The target is an AprI/Inh family metalloprotease inhibitor from an unclassified Pseudomonas.

Target sequence: MTPQTLSCRAAAWLLATLMMFYGAITMASSLLLADPSELVGHWQLQQAAQPGNSCALDLLQNAALGDGAECLSKWIGEAAVGWFPEPDGIAITGREGSRVIFFSRQKEGLYEARLKTDELIVLQRAR

Starting minibinder: MEIVEYRLRVDGREYALRIVVDGDRVVVPIDPNGRYRPSPGDPSDEILRMIEEILRKVADRRVRVFPVFLETRQAVVWYADGSSDIFTLQ

Predicted starting complex, target first:
């Protein structure tokens, strides 16, 4: 018998190993949680239907928003004070730590969210 | 969204927690002055276990806040010095 055609104990060991391996791959491949240091910096908010309607947005290393927080607050109709990376995106948080809007990752440096009006807004690195 | 103020002891350290549960997301700011009042509700045992695991991993570091993501079992910990870590939980 080759190792691949397995006795009872070998089969159980291989199945357990495969399950652990598949579990790790599934966790790593299903959602991307970005390191906060990769997101800190200067960004630009833009309304997709009105590209001239834009604001800076600074993501600070203390999880606060800098420049542009008031602009975003006006767009979403509630206070935007902080941020966290979340799986597959960036959450903007209010004063209580709740998520007030979520920017879904489209690719590195490019995120999108929808306002309550269903209008698309884009968050991308400022250059 | 549910907010539970809870005092927790982990490895001899006491924490005053504000546990904000919002769907799949649990956000835990830590009050350095310990002024949160206990509320009558308790968080689920699963949420408490995840919080305890994080607090053990960070040990004597001063934590400001951490979000926990229940579906992926990940957490981002922000420390008082501005640094951060990402953990995958059991």
């Amino acid at each position: 018998m080759t190792p691949q055609t397995l006795s009872c104990r070998a089969a159980a060991w291989l199945l357990a190993t495969l399950m652990m391996f598949y579990g790790a791959i599934t966790m790593a491949s299903s959602l991307l949680l970005a390191d906060p240091s990769e997101l800190v910096g200067h960004w630009q908010l833009q309304q997709a239907a009105q590209p001239g309607n834009s604001c800076a947005l600074d993501l600070l290393q203390n999880a606060a928003l800098g420049d542009g927080a008031e602009c975003l607050s006006k767009w979403i109709g509630e206070a935007a004070v902080g941020w966290f990376p979340e799986p597959d995106g960036i959450a903007i948080t209010g004063r209580e730590g709740s998520r007030v809007i979520f920017f879904s990752r489209q690719k590195e440096g490019l995120y999108e969210a929808r306002l309550k009006t269903d209008e698309l807004i884009v968050l991308q690195r400022a250059r | 969204m549910e907010i539970v103020e809870y005092r927790l002891r982990v490895d001899g350290r006491e924490y005053a927690l504000r546990i904000v549960v919002d769907g799949d997301r649990v956000v835990v700011p830590i009050d350095p002055n310990g002024r949160y009042r206990p509320s009558p509700g308790d968080p689920s045992d699963e949420i408490l276990r995840m919080i305890e695991e994080i607090l053990r991993k960070v040990a004597d570091r001063r934590v400001r806040v951490f979000p926990v993501f229940l579906e992926t079992r990940q957490a981002v910990v922000w420390y008082a010095d501005g640094s951060s870590d990402i953990f995958t939980l059991q």

Every structure and binding effect described here is a computational prediction, and none has been measured.

Q: Up, down or flat: what does Arg64Tyr + Gln74Phe + Trp78Thr do to the minibinder's predicted binding?

A: Down. These edits change binder strands 4 and 5, but neither the variant nor the starting design can be placed reliably on the target, so contacts cannot explain the drop. The starting design remains the current lead.

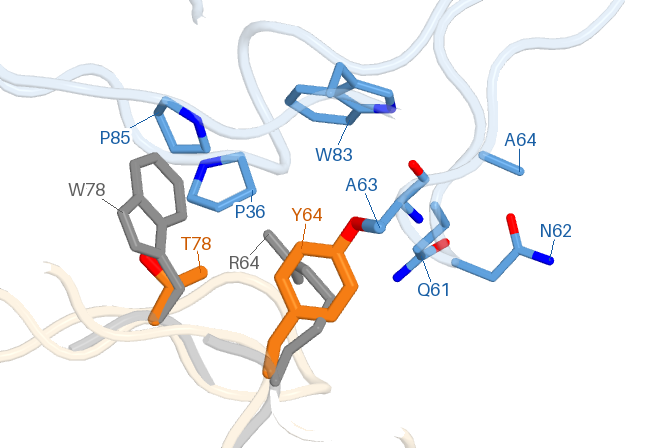
Trp78Thr and Arg64Tyr near target Pro36, Asn62 and Trp83, with the old binder overlaid on the new pose, old side chains in gray, new ones in orange and target residues in blue. Only one of the repeated predictions is pictured each time, with dashes for its possible hydrogen bonds; the text follows the consensus of the predictions, so the two can differ.

Q: How is predicted binding affected by Val27Pro?

A: Negatively. The binding mode is still uncertain. Proline lacks the backbone NH that strands use to pair, so it may disturb binder strand 3. Val27 stays.

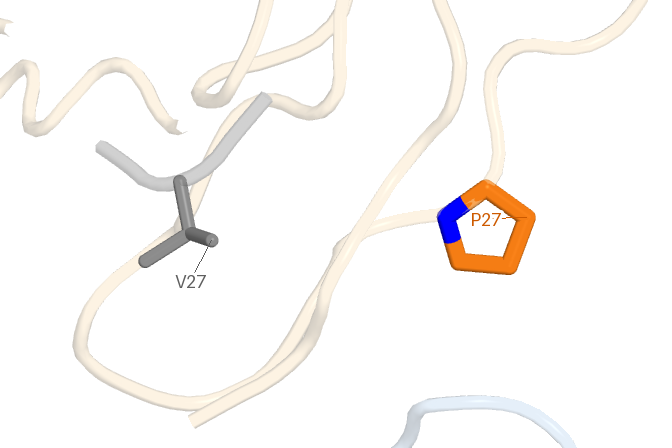
Val27Pro, with the old binder overlaid on the new pose and no target residue close enough to draw.

Q: Is the Trp78Phe variant predicted to bind less well than the current lead?

A: No, better. A well-defined complex now emerges, with Phe78 on binder strand 5 resting against target Pro36, Ala63 and Phe84. This nonpolar patch suits an aromatic ring, and phenylalanine plausibly fits where the bulkier tryptophan does not. The variant becomes the current lead.

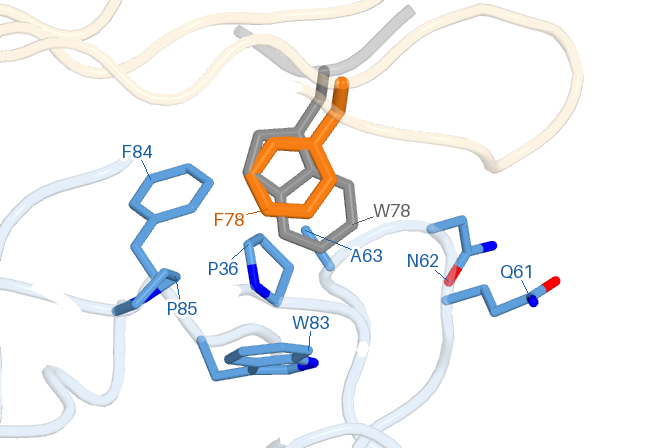
Trp78Phe among target Pro36, Ala63, Trp83 and Phe84.

Q: Does Ile86Trp send predicted binding up, send it down or leave it flat?

A: Down, sharply. Ile86, on binder strand 6, sits against target Leu33, Asp35 and Pro36. With tryptophan there, the model loses confidence in the complex, perhaps because the double ring crowds a site suited to a compact hydrophobe. Ile86 stays.

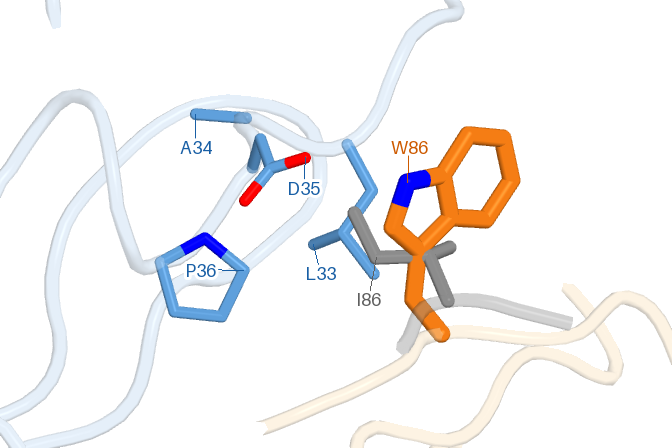
Ile86Trp beside target Leu33, Asp35 and Pro36.

Q: How does predicted binding respond to Phe78Val?

A: Negatively. The binder gives up the ring that touches target Pro36, Ala63 and Phe84, and its placement becomes uncertain. Valine is hydrophobic too, but probably too short to span the patch. With tryptophan also faring worse, this position appears selective for size, and Phe78 is kept.

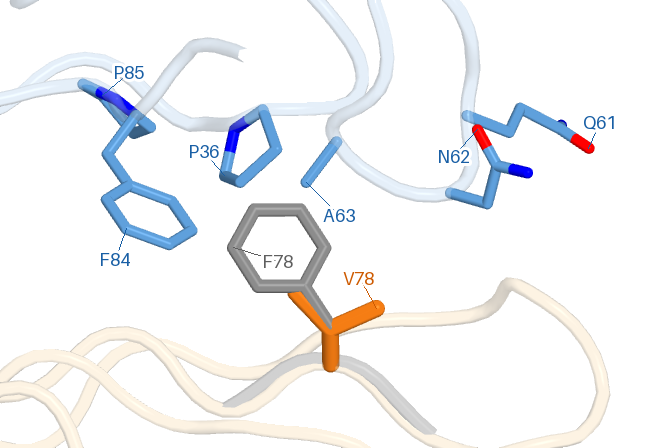
Phe78Val overlaid on the earlier pose, near target Pro36, Ala63 and Phe84.

Q: Should we expect Phe69Val + Gln74Met + Ser84Asp to bind less well than the current lead?

A: Yes, far less well. In the current lead, binder Phe69 meets target Leu33, Glu86 and Pro87, while binder Gln74 touches target Leu33 and binder Ser84 touches target Pro36. The variant has no dependable docking. Shrinking the ring or putting a charge beside the proline could each hurt, but the effects cannot be separated, and all three edits are discarded.

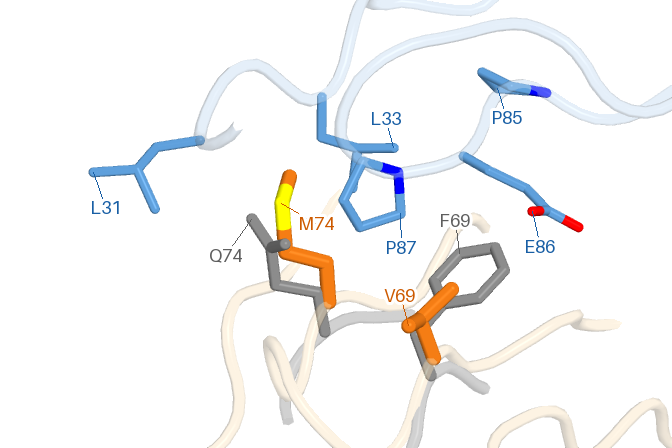
Phe69Val and Gln74Met overlaid on the earlier pose, near target Leu33, Glu86 and Pro87.

Q: Up, down or flat: where does Val76His take predicted binding?

A: A long way down. Val76, on binder strand 5, nestles against target Leu33, Pro36 and Pro85. Histidine is larger and polar, and these side chains offer it no hydrogen-bond partner, which may be why the complex is no longer well defined. Val76 stays.

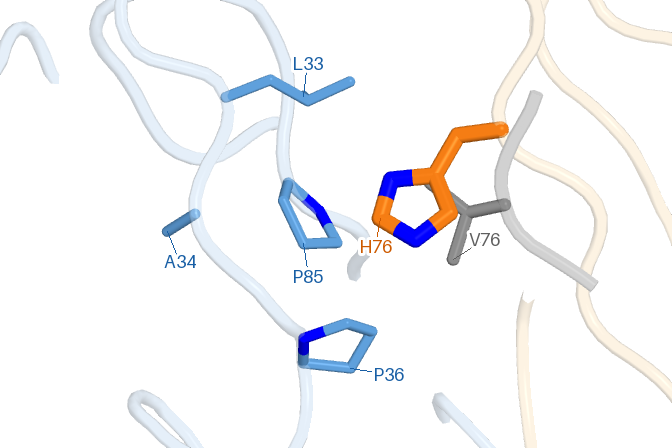
Val76His among target Leu33, Pro36 and Pro85.

Q: How is modelled binding affected by Asp22Asn + Ser84Thr + Ile86Ser?

A: Negatively. Binder Asp22, on strand 2, hydrogen-bonds to the backbone of target Arg99, while binder Ser84 and Ile86 both touch target Pro36. After the edits, no placement is trustworthy. Losing isoleucine's hydrophobic surface is a plausible cause, though the other changes may contribute. None is kept.

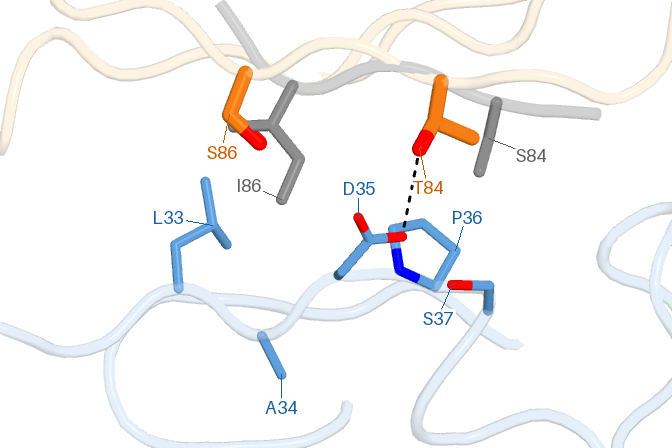
Ile86Ser and Ser84Thr beside target Leu33, Asp35 and Pro36.

Q: Does Pro67Trp bind less well than the current lead in the prediction?

A: Yes, by a wide margin. Pro67, on binder strand 4, lies against target Phe84, a favorable pairing of a proline ring with an aromatic one. Tryptophan leaves the docking unresolved, likely because it needs much more room or alters the local backbone. Pro67 stays.

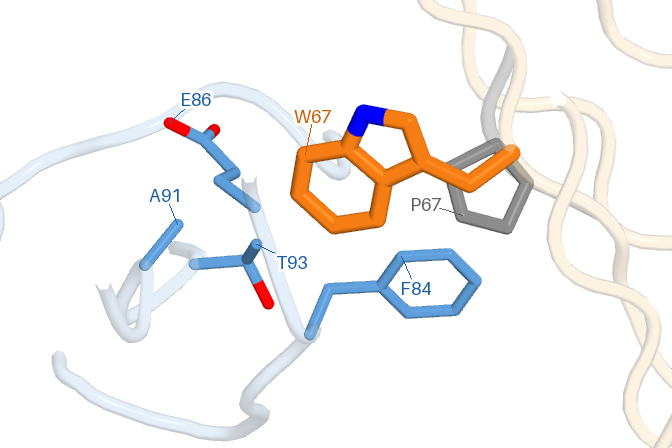
Pro67Trp near target Phe84, Glu86 and Thr93.

Q: With Gln74Gly, is predicted binding up, down or flat?

A: Far down. Binder Gln74 is polar at its tip, but its carbon stem can cover part of target Leu33. Glycine removes that side chain and tends to destabilize strands, and either effect could explain why the binder no longer finds a clear position. Gln74 stays.

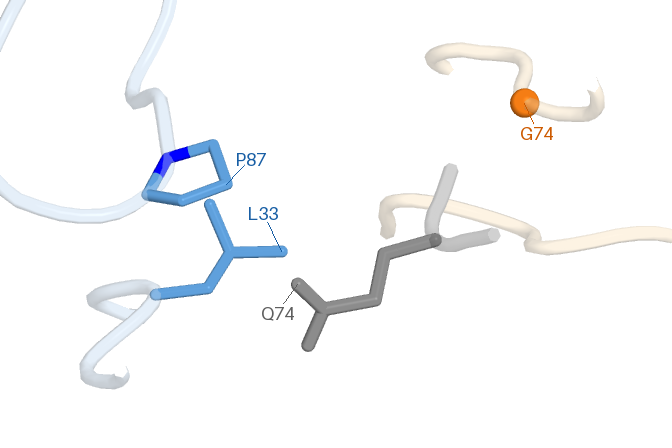
Gln74Gly overlaid on the earlier pose, near target Leu33 and Pro87.

Q: What is the predicted effect of Phe69Gly on binding?

A: Strongly negative. The ring on binder strand 4 that reaches target Leu33, Glu86 and Pro87 is gone, and so is any reliable pose. Together with the earlier variant carrying valine here, this suggests the position needs a large nonpolar side chain. Phe69 stays.

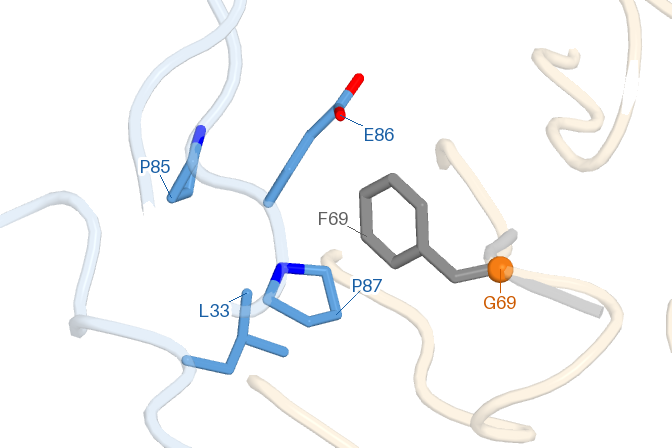
Phe69Gly overlaid on the earlier pose, near target Leu33, Glu86 and Pro87.

Q: Is Pro29Tyr + Gly82Pro expected to bind less well than the current lead?

A: No, better. Pro29, on binder strand 3, makes no lasting contact, whereas tyrosine reaches target Gly97, whose exposed backbone can accommodate a flat ring. On binder strand 6, Gly82 only grazes target Gln61, while Pro82 makes a backbone hydrogen bond to it and leans on both Gln61 and Asn62.

A salt bridge between binder Arg18 and target Glu96 is lost, but the new contacts seem to outweigh it. Either edit could be responsible, and both enter the current lead.

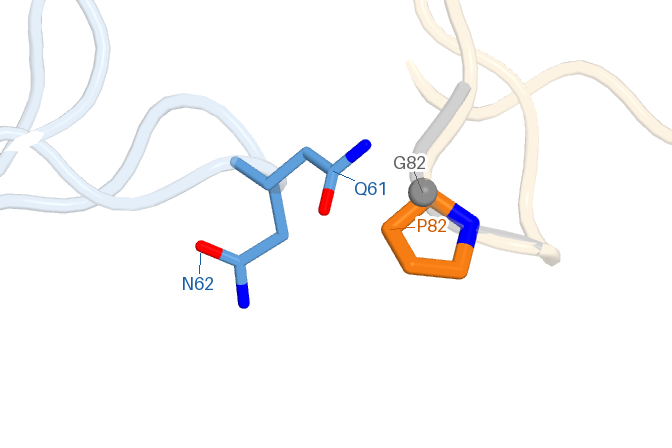
Gly82Pro beside target Gln61 and Asn62.

Q: Up, down or flat: how does Arg25Lys + Arg64Thr + Ser84Asp change predicted binding?

A: Steeply down. Arg25, on binder strand 3, forms a salt bridge with target Glu86 and also lies against the like-charged target Arg99. Binder Arg64 only brushes target Asn62, and binder Ser84 touches target Pro36. The variant cannot be docked with confidence. Lysine keeps the charge but loses arginine's broad, flat tip, and aspartate again puts a charge by the proline, so there are several suspects. The current lead stands.

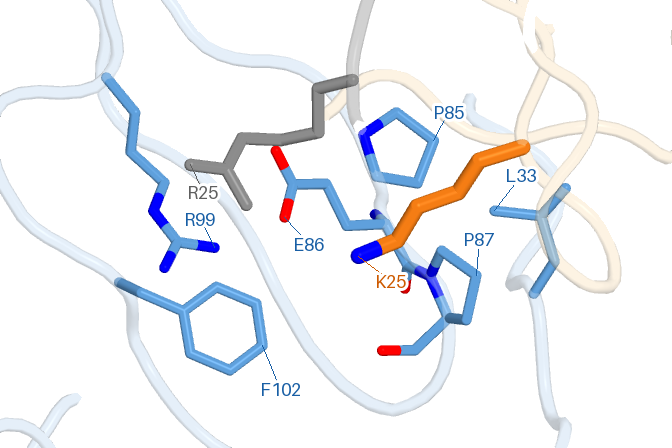
Arg25Lys overlaid on the earlier pose, near target Glu86 and Arg99.

Q: How is predicted binding affected by Ala59Gly?

A: It isn't, really. This binder loop position stays clear of the target with either residue. Binder Phe78 picks up a contact with target Pro85, to no evident benefit, and the edit is not kept.

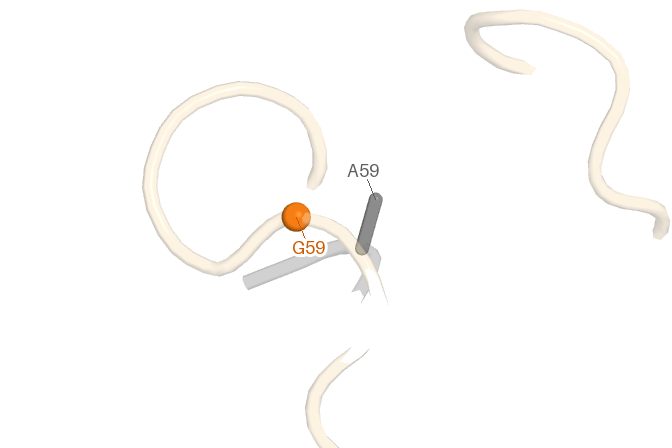
Ala59Gly, with no target residue close enough to draw.

Q: Is the Glu14Asp variant modelled to bind less well than the current lead?

A: No, about as well. The edit shortens a side chain on binder strand 2 while preserving its charge, and neither version engages the target. The current lead is unchanged.

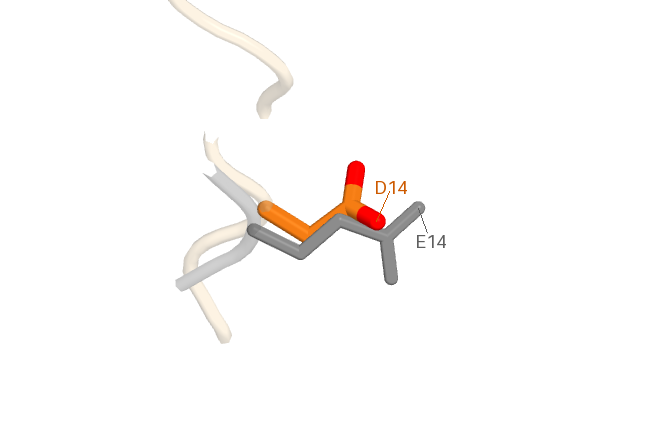
Glu14Asp, with no target residue within drawing range.

Q: Does Met1Leu + Arg25Lys + Gln74Phe move predicted binding up, move it down or leave it flat?

A: Down, heavily. All three binder positions touch the target: Met1 at Ser98, Arg25 at Glu86 and Arg99, and Gln74 at Leu33. The edited binder has no convincing placement. Lysine at 25 and phenylalanine at 74 have each appeared in another losing combination, but neither has been tested alone, so blame stays uncertain. The edits are dropped.

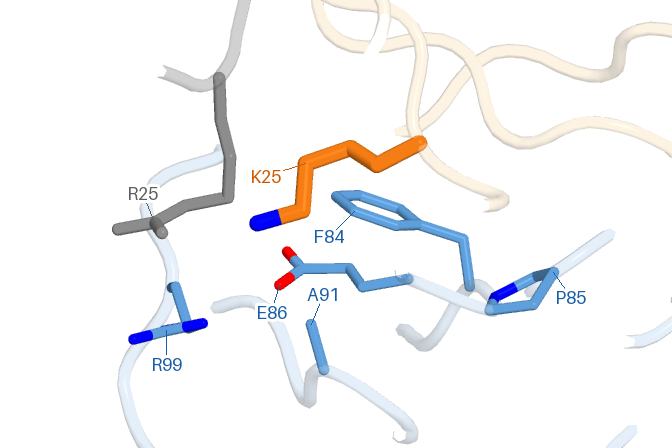
Arg25Lys overlaid on the earlier pose, near target Phe84, Glu86 and Arg99.

Q: How does computed binding respond to Glu14Asp + Arg62Pro + Pro82Gly?

A: Positively. Binder positions 14 and 62 have no lasting target contact before or after, and returning to Gly82 gives up the hydrogen bond to target Gln61 and the contact with target Asn62. Elsewhere, binder Asp22 regains its hydrogen bond to the backbone of target Arg99, while binder Ile86 loses touch with target Pro36.

These contacts do not clearly explain the gain. Proline might stiffen the binder loop at 62, but that edit is not isolated. Pro82, at least, appears dispensable here. All three edits go into the current lead.

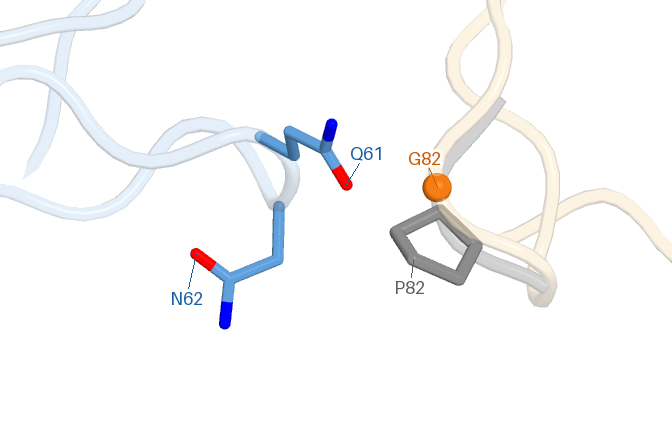
Pro82Gly beside target Gln61 and Asn62.

Q: Is Val65Leu predicted to bind less well than the current lead?

A: No, far better. On binder strand 4, valine touches target Phe84, whereas the longer leucine reaches target Ala63, beside binder Phe78. Binder Arg18 also gains contact with target Glu96, and binder Val20 and Asp22 with target Ser98. Leucine may fill the edge of the nonpolar patch better and let the whole sheet settle closer. The edit is kept.

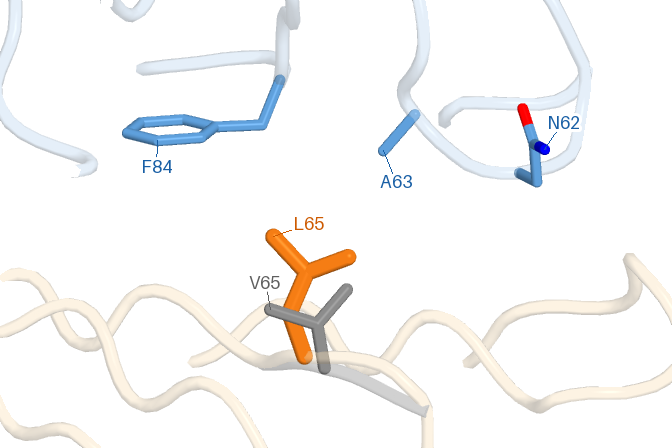
Val65Leu near target Asn62, Ala63 and Phe84.

That variant is the best overall, with a confidently modelled interface and far better predicted binding than the start. It carries Glu14Asp + Pro29Tyr + Arg62Pro + Val65Leu + Trp78Phe.

Final sequence: MEIVEYRLRVDGRDYALRIVVDGDRVVVYIDPNGRYRPSPGDPSDEILRMIEEILRKVADRPVRLFPVFLETRQAVVFYADGSSDIFTLQ

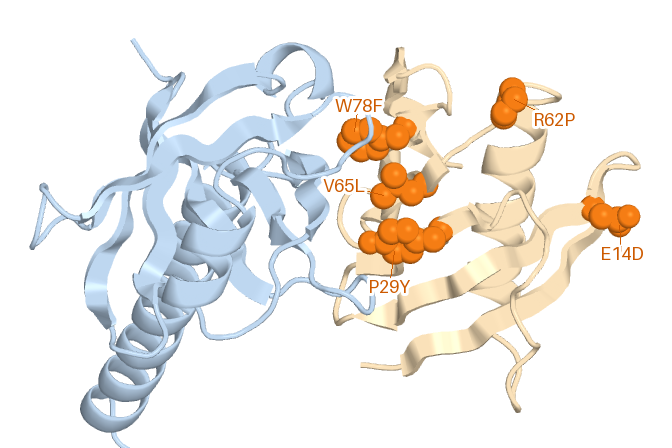
The final complex, with the target in pale blue, the binder in pale orange and side chains that differ from the start as orange spheres.

The predictions favor a binder sheet that covers the target's nonpolar surface with carefully sized side chains. Around target Pro36, Ala63 and Phe84, that means a single aromatic ring at binder position 78, leucine at 65 and a compact proline at 67. Around target Leu33, it means phenylalanine at 69, modest hydrophobes at 76 and 86, and a side chain such as glutamine at 74.

The favored design adds polar contacts along the edge. Binder Arg25 pairs with target Glu86, while binder Arg18, Tyr29 and Asp22 hydrogen-bond to the backbone of target Glu96, Gly97 and Arg99, respectively, though their individual contributions are untested.

The predictions argue against tryptophan at binder positions 67, 78 or 86, histidine at 76, glycine at 69 or 74, and valine at 78. Lysine at 25 and aspartate at 84 also look risky, although they were tried only alongside other edits.